# Minibinder variants against the CRIC domain of human CNK3/IPCEF1

The starting design was a helical minibinder of 87 residues that could not be reliably placed on its target, the CRIC domain of the human CNK3/IPCEF1 fusion protein.

Target sequence: NMKNLVLKLRASSHNLQNYISSRRKSPAYDGNTSRKAPNEFLTSVVELIGAAKALLAWLDRAPFTGITDFSVTKNKIIQLCLDLTTTVQKDCFVA

Starting design: PSKKLEEKLEIRRQFFFEFVAKYILRKLYIAVYKFKGKLSEEEAEEELKEAKKDYEEDYEYFKKIVKKKGLKVSKEIEEEYEEILND

Here is the predicted structure of the unmutated complex.
């Protein structure tokens, strides 16, 4: 269900941005300590990446391939997902 | 009816799959980089401004493609675009 995928993507992104903003408001807690991210944050990132992958899989259906601008956007989405995954794994695995 | 169905699928695909996802992910990416100290507050604000501009340009391009196919963007899609833009 595409509407449910879009809603999940928005909710996960909103939760992650709020989490990041909260950490930034408390720089003393955010300092140089080796802290693992909360499980809720990690779960939200996984759900966000999963929703993005599901949307990308839908983009590969149907006869809409071959439009160059859409191919560029698809590649940017793939790159963002890879970069987010790598960034989160580096920051969150240290716990 | 076959051509019309195909064009409806393309409109949904373009709006929900490519432009919305790119904008949402790009905003999150900026927030993560700011959190990691790789972007200053000022740099993150500028990157966010550019991401919003790119999303607006993508939507304008989307509308042009829809118009070339003889269709109009539905009110539901237009409202979702604006809701996400201001989110």
């Amino acid at each position: 269900n595409m509407k449910n995928l879009v809603l999940k993507l928005r909710a996960s992104s909103h939760n992650l941005q709020n989490y990041i903003s909260s950490r930034r408001k408390s720089p003393a807690y955010d300092g140089n300590t080796s802290r693992k991210a909360p499980n809720e944050f990690l779960t939200s990132v996984v759900e966000l990446i999963g929703a993005a992958k599901a949307l990308l899989a839908w983009l590969d259906r149907a006869p809409f391939t071959g439009i160059t601008d859409f191919s560029v956007t698809k590649n940017k989405i793939i790159q963002l997902c890879l970069d987010l995954t790598t960034t989160v794994q580096k920051d969150c695995f240290v716990a | 009816p076959s051509k019309k169905l195909e064009e409806k699928l393309e409109i949904r695909r373009q709006f929900f799959f490519e432009f919305v996802a790119k904008y949402i992910l790009r905003k999150l990416y900026i927030a993560v980089y700011k959190f990691k100290g790789k972007l200053s507050e000022e740099e993150a604000e500028e990157e966010l401004k550019e991401a919003k501009k790119d999303y607006e340009e993508d939507y304008e391009y989307f509308k042009k493609i829809v118009k070339k196919k003889g269709l109009k963007v539905s009110k539901e899609i237009e409202e979702e675009y604006e809701e996400i833009l201001n989110d």

All structures and outcomes here come from computational prediction, and none was confirmed by experiment. Each round mutated the best design so far, called the template, and was compared with it. Mutations always refer to the binder.

## Round 1: L9->K + F17->I + F35->Y

L9->K + F17->I + F35->Y probably scored below the template, which was kept. In the first helix, the mutations added a charge, removed an aromatic ring and gave another ring a hydroxyl. Neither design had a dependable placement, so contacts could not explain the result.

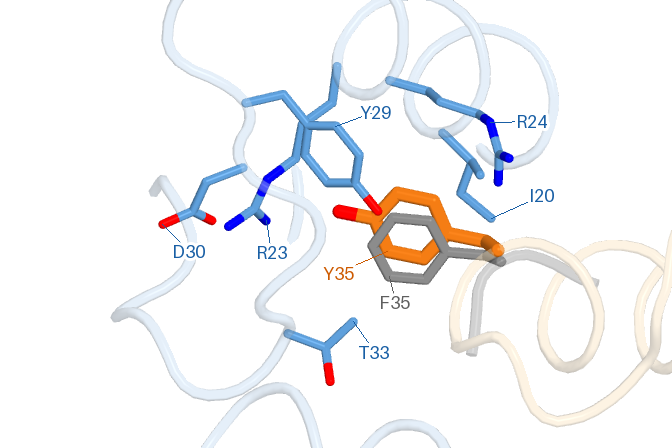
Binder F35->Y is shown with the old side chain in gray, the new one in orange, and target residues including I20, R23 and Y29 in blue. Only one of the repeated predictions is pictured each time, with dashes for its possible hydrogen bonds; a bond that most other predictions lack is treated as absent in the text.

## Round 2: K36->M + E83->Y

With K36->M + E83->Y, the modelled interface deteriorated, and the pair was dropped. Charged residues in the first and third helices became more hydrophobic. The binder's position stayed uncertain, and neither mutation could be singled out.

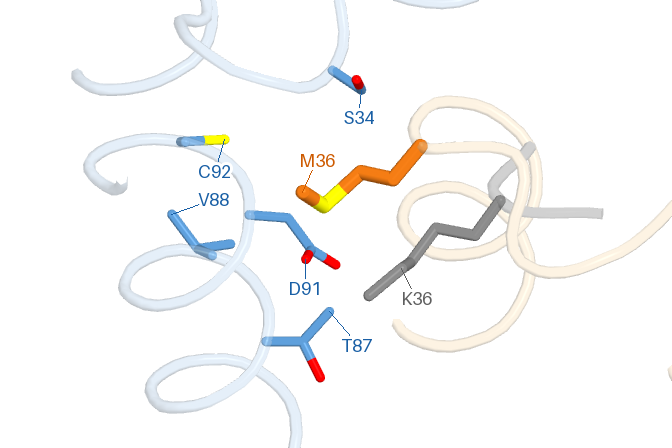
Binder K36->M is shown with target T87, V88 and D91.

## Round 3: K22->T

K22->T scored about level with the template and was not adopted. Trading a long, positive side chain in the first helix for a short, neutral one left the binding mode unresolved.

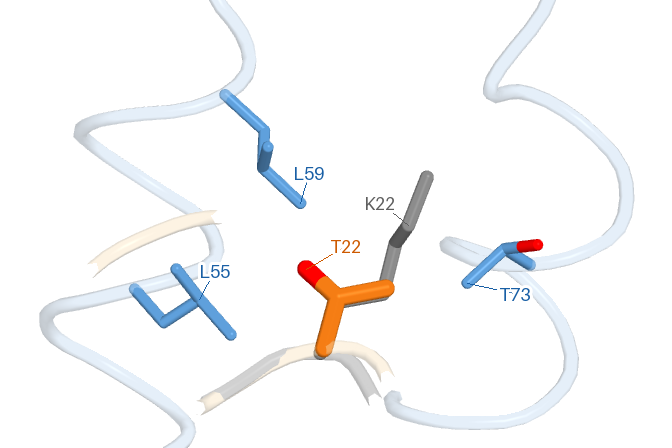
Binder K22->T appears with target L55, L59 and T73, the old binder superimposed on the new pose.

## Round 4: L25->Y

L25->Y scored below the template, so leucine stayed. Tyrosine is bulkier and more polar, but without a trustworthy complex it was unclear whether either property mattered.

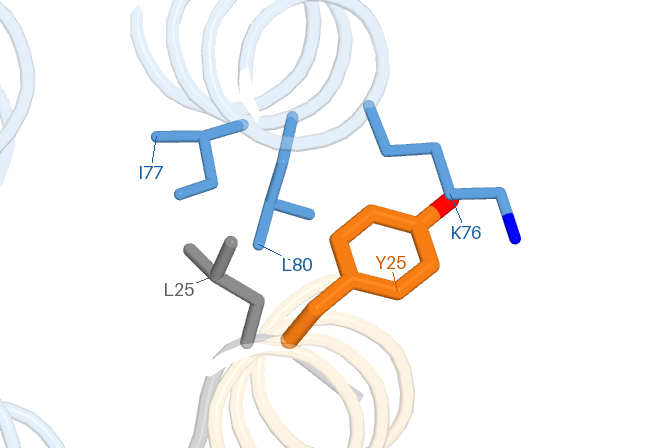
Binder L25->Y appears with target K76, I77 and L80, the old binder overlaid on the new pose.

## Round 5: F19->V

F19->V made the modelled interface deteriorate and was discarded. Valine is smaller than phenylalanine and tends to suit helices poorly, which may have counted against it. There were no reliable contacts to judge from.

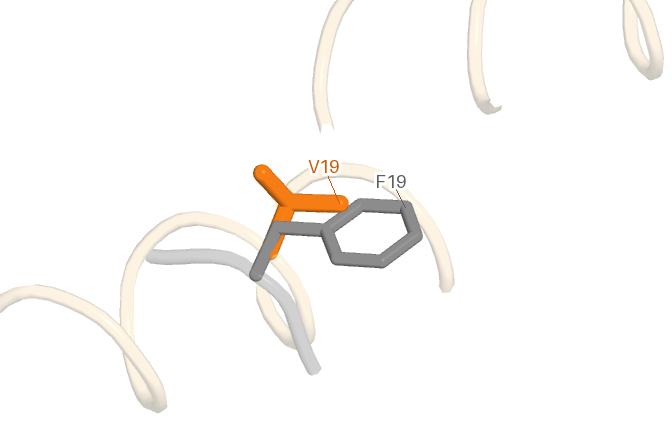
Binder F19->V is shown with the old binder overlaid on the new pose and no target residue near enough to draw.

## Round 6: F16->L + K22->L + K36->S

The variant F16->L + K22->L + K36->S scored below the template, which remained the starting design. The first helix lost an aromatic ring and two positive charges. Its placement was still in doubt, leaving the decline unexplained.

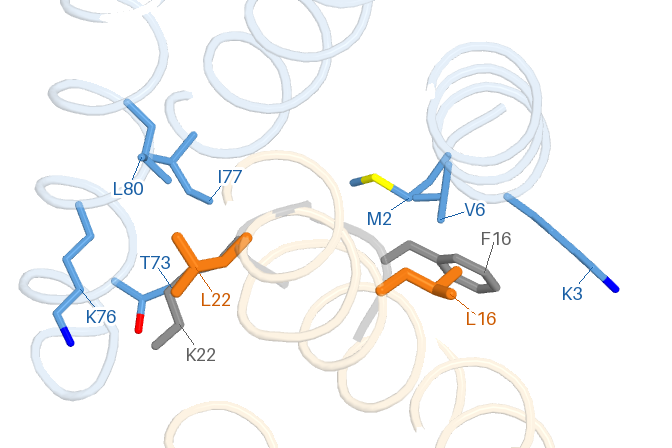
Binder K22->L + F16->L is shown with target residues including M2, V6, T73 and K76.

## Round 7: F15->M + F17->S + K34->H

With F15->M + F17->S + K34->H, the modelled interface improved, and this variant became the template. The binder now had a well-defined position, with its first helix against the target's helices. Binder M15 rested on target F70, binder S17 lay against target M2, and binder H34 formed a hydrogen bond to target R24.

Removing two bulky rings may have let the helix settle, and a mostly neutral histidine should tolerate a neighboring arginine better than lysine does. The mutations arrived together, so none could be credited alone.

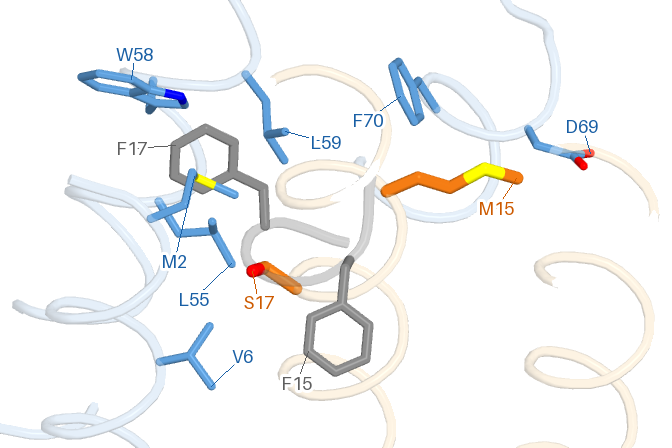
Binder F17->S + F15->M is shown with target residues including M2, V6, L59 and F70.

## Round 8: E10->F + L28->V + H34->W

E10->F + L28->V + H34->W left the modelled interface about as good as before, and the template stood. Binder F10 kept the glutamate's contact with target F64 and also reached M2 and A62. Binder V28 retained target L16, L48 and L84 and added S13, while binder W34 leaned on target R24 without histidine's hydrogen bond.

Elsewhere, binder E7 gained contacts with target F64 and I67, but binder E80 lost its salt bridge to target K3. Extra packing and lost polar interactions may have cancelled out.

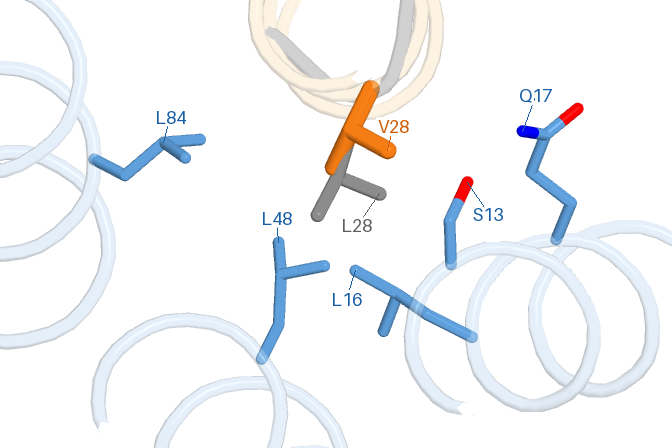
Binder L28->V is shown among target S13, L16, Q17, L48 and L84.

## Round 9: K27->Q

K27->Q scored below the template and was rejected. Binder K27 had only grazed target Q17, yet with glutamine the binder could no longer be placed reliably. So slight a contact did not explain the loss.

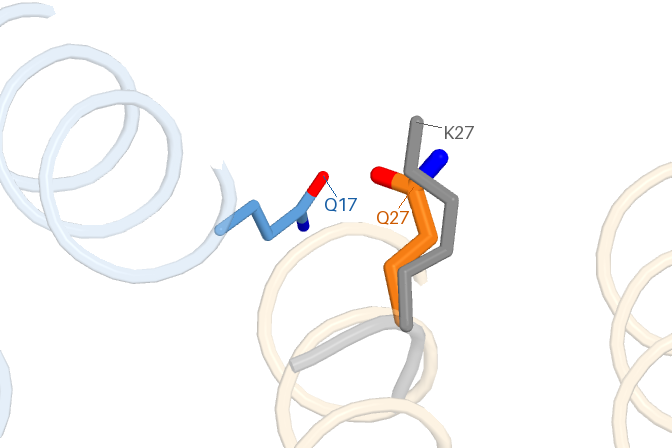
Binder K27->Q is shown beside target Q17.

## Round 10: E18->A + I24->K + Y29->E

E18->A + I24->K + Y29->E scored on a par with the template and was not carried forward. Binder E18 had touched target L59, F70 and T73, whereas alanine reached only F70. Binder I24 had lain against target L9 and R10; lysine met R10 and S13, bringing positive charges together. Binder E29 kept tyrosine's contact with target L80 but put a negative charge near target D83.

These changes looked unfavorable. New contacts, from binder E10 to target W58 and binder I11 to target A62 and P63, may have compensated.

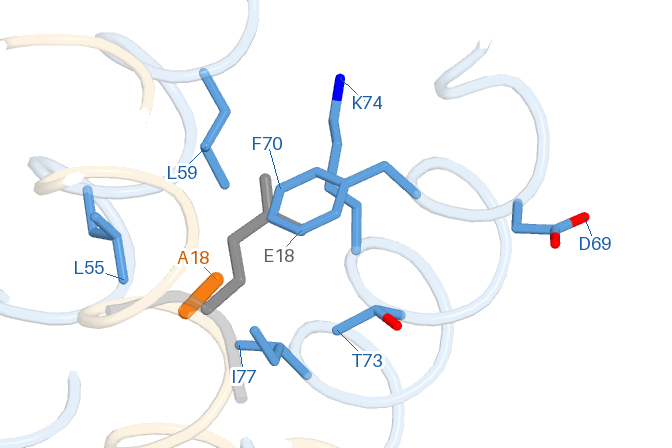
Binder E18->A is shown with target residues including L59, F70, T73 and K74.

## Round 11: V20->L + D87->Q

After V20->L + D87->Q, the modelled interface deteriorated sharply, and the template was retained. Binder V20 had only brushed target V6, while the terminal binder D87 had formed a salt bridge with target R10. The variant had no dependable placement. Crowding by leucine or loss of the charge pair could have been responsible, and this round did not separate them.

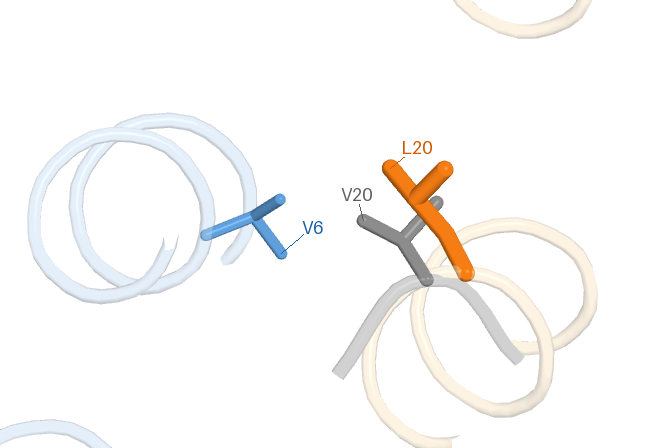
Binder V20->L is shown beside target V6.

## Round 12: Y29->K + A31->E

Y29->K + A31->E scored far above the template and replaced it. Binder K29 preserved tyrosine's contacts with target L80 and D83, added L84, and formed a salt bridge with D83. Lysine plausibly suited this spot because its hydrocarbon stem can lie along leucines while its tip meets the acid. Glutamate here, in round 10, had been part of a variant that brought no gain.

Binder A31 had scarcely reached target Q17 and I20, whereas the longer E31 made a hydrogen bond to Q17. Binder R26 also gained contact with target L80, and binder F35 with target Y19. The two mutations' separate contributions were unknown.

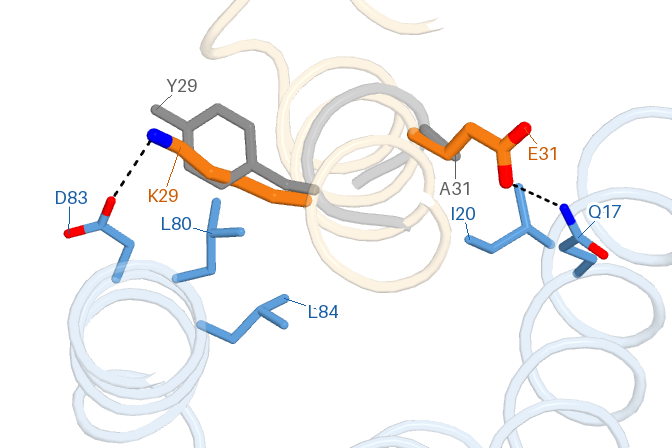
Binder Y29->K + A31->E is shown with target Q17, I20, L80, D83 and L84.

## Round 13: M15->Y

M15->Y scored below the template, so methionine stayed. Tyrosine kept the contact with target F70 and added a hydrogen bond to target D69. However, binder Q14 shifted from target F64 toward L59 and A62, and binder K22 lost contact with target T73. The ring may have disturbed the seating of the helix, a reading consistent with phenylalanine's removal from this position in round 7.

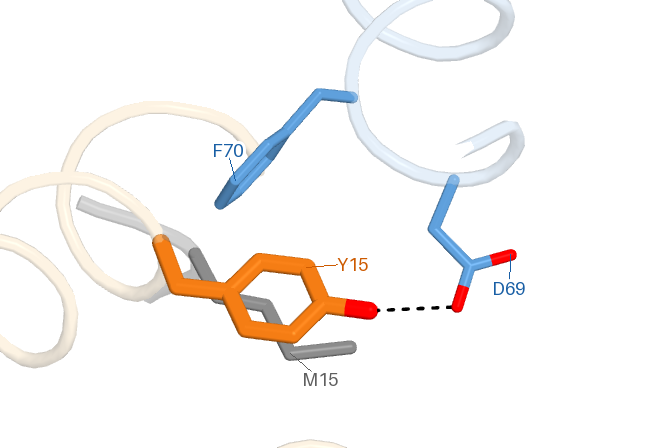
Binder M15->Y is shown beside target D69 and F70.

## Round 14: Q14->A

Q14->A improved the modelled interface and entered the template. Glutamine had contacted target M2, L59 and F64, while alanine sat against target F64 and F70. Binder E18 gained a hydrogen bond to the backbone of target K74, although binder Y61 lost one to target D69. A small, helix-favoring side chain probably fitted this hydrophobic patch better than a longer, polar one.

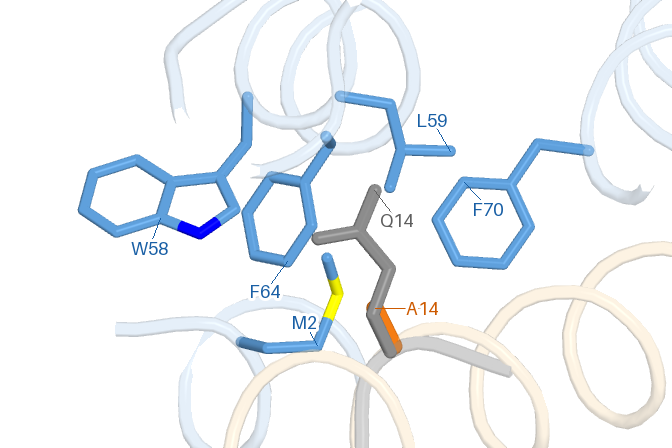
Binder Q14->A is shown among target M2, W58, L59, F64 and F70.

## Round 15: D87->Q

D87->Q scored much the same as the template and was not kept. In this template, binder D87 made a hydrogen bond to target H14; glutamine gave that up and only skimmed target R10. The terminal acid therefore seemed dispensable. That pointed to V20->L as the likelier cause of the drop in round 11, although the template had since changed.

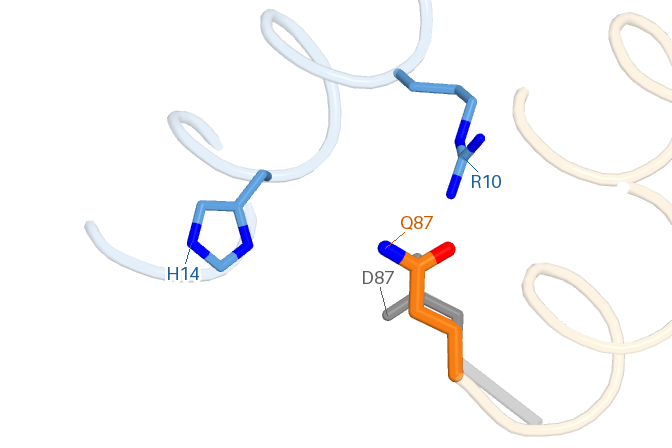
Binder D87->Q is shown with target R10 and H14.

## The best design and what the predictions favor

The round 14 template was the best overall. It carried Q14->A + F15->M + F17->S + Y29->K + A31->E + K34->H, scored far above the start, and had a confidently predicted interface.

Final design: PSKKLEEKLEIRRAMFSEFVAKYILRKLKIEVYHFKGKLSEEEAEEELKEAKKDYEEDYEYFKKIVKKKGLKVSKEIEEEYEEILND

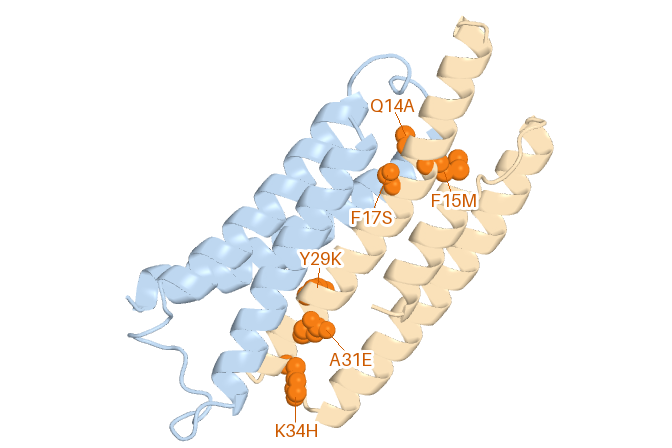
The whole final complex is shown with the target in pale blue, the binder in pale orange, and side chains that differ from the start as orange spheres.

The predictions favored a long binder helix laying hydrophobic side chains along the target's leucine-rich surface. Binder A21, I24, L25, L28 and V32 together covered target L9, L16, L48, L55, L80 and L84. Farther along, binder F35 sat among target Y19, I20, Y29 and F41. Most of these roles were read from the modelled complex and not tested singly.

Near target F64 and F70, the favored binder residues were a small alanine at 14 and a flexible methionine at 15, accompanied by serine at 17 against target M2. Around the hydrophobic strip, the predictions favored complementary polar groups, especially the jointly introduced binder K29 facing target D83 and binder E31 facing target Q17. Binder K36, E76 and E83 made further salt bridges with target D91, K3 and R10, respectively.

The predictions argued against tyrosine at binder positions 15 and 25, valine at 19, glutamine at 27 and, less directly, leucine at 20. Added bulk or an extra hydrogen bond did not by itself improve the modelled interface.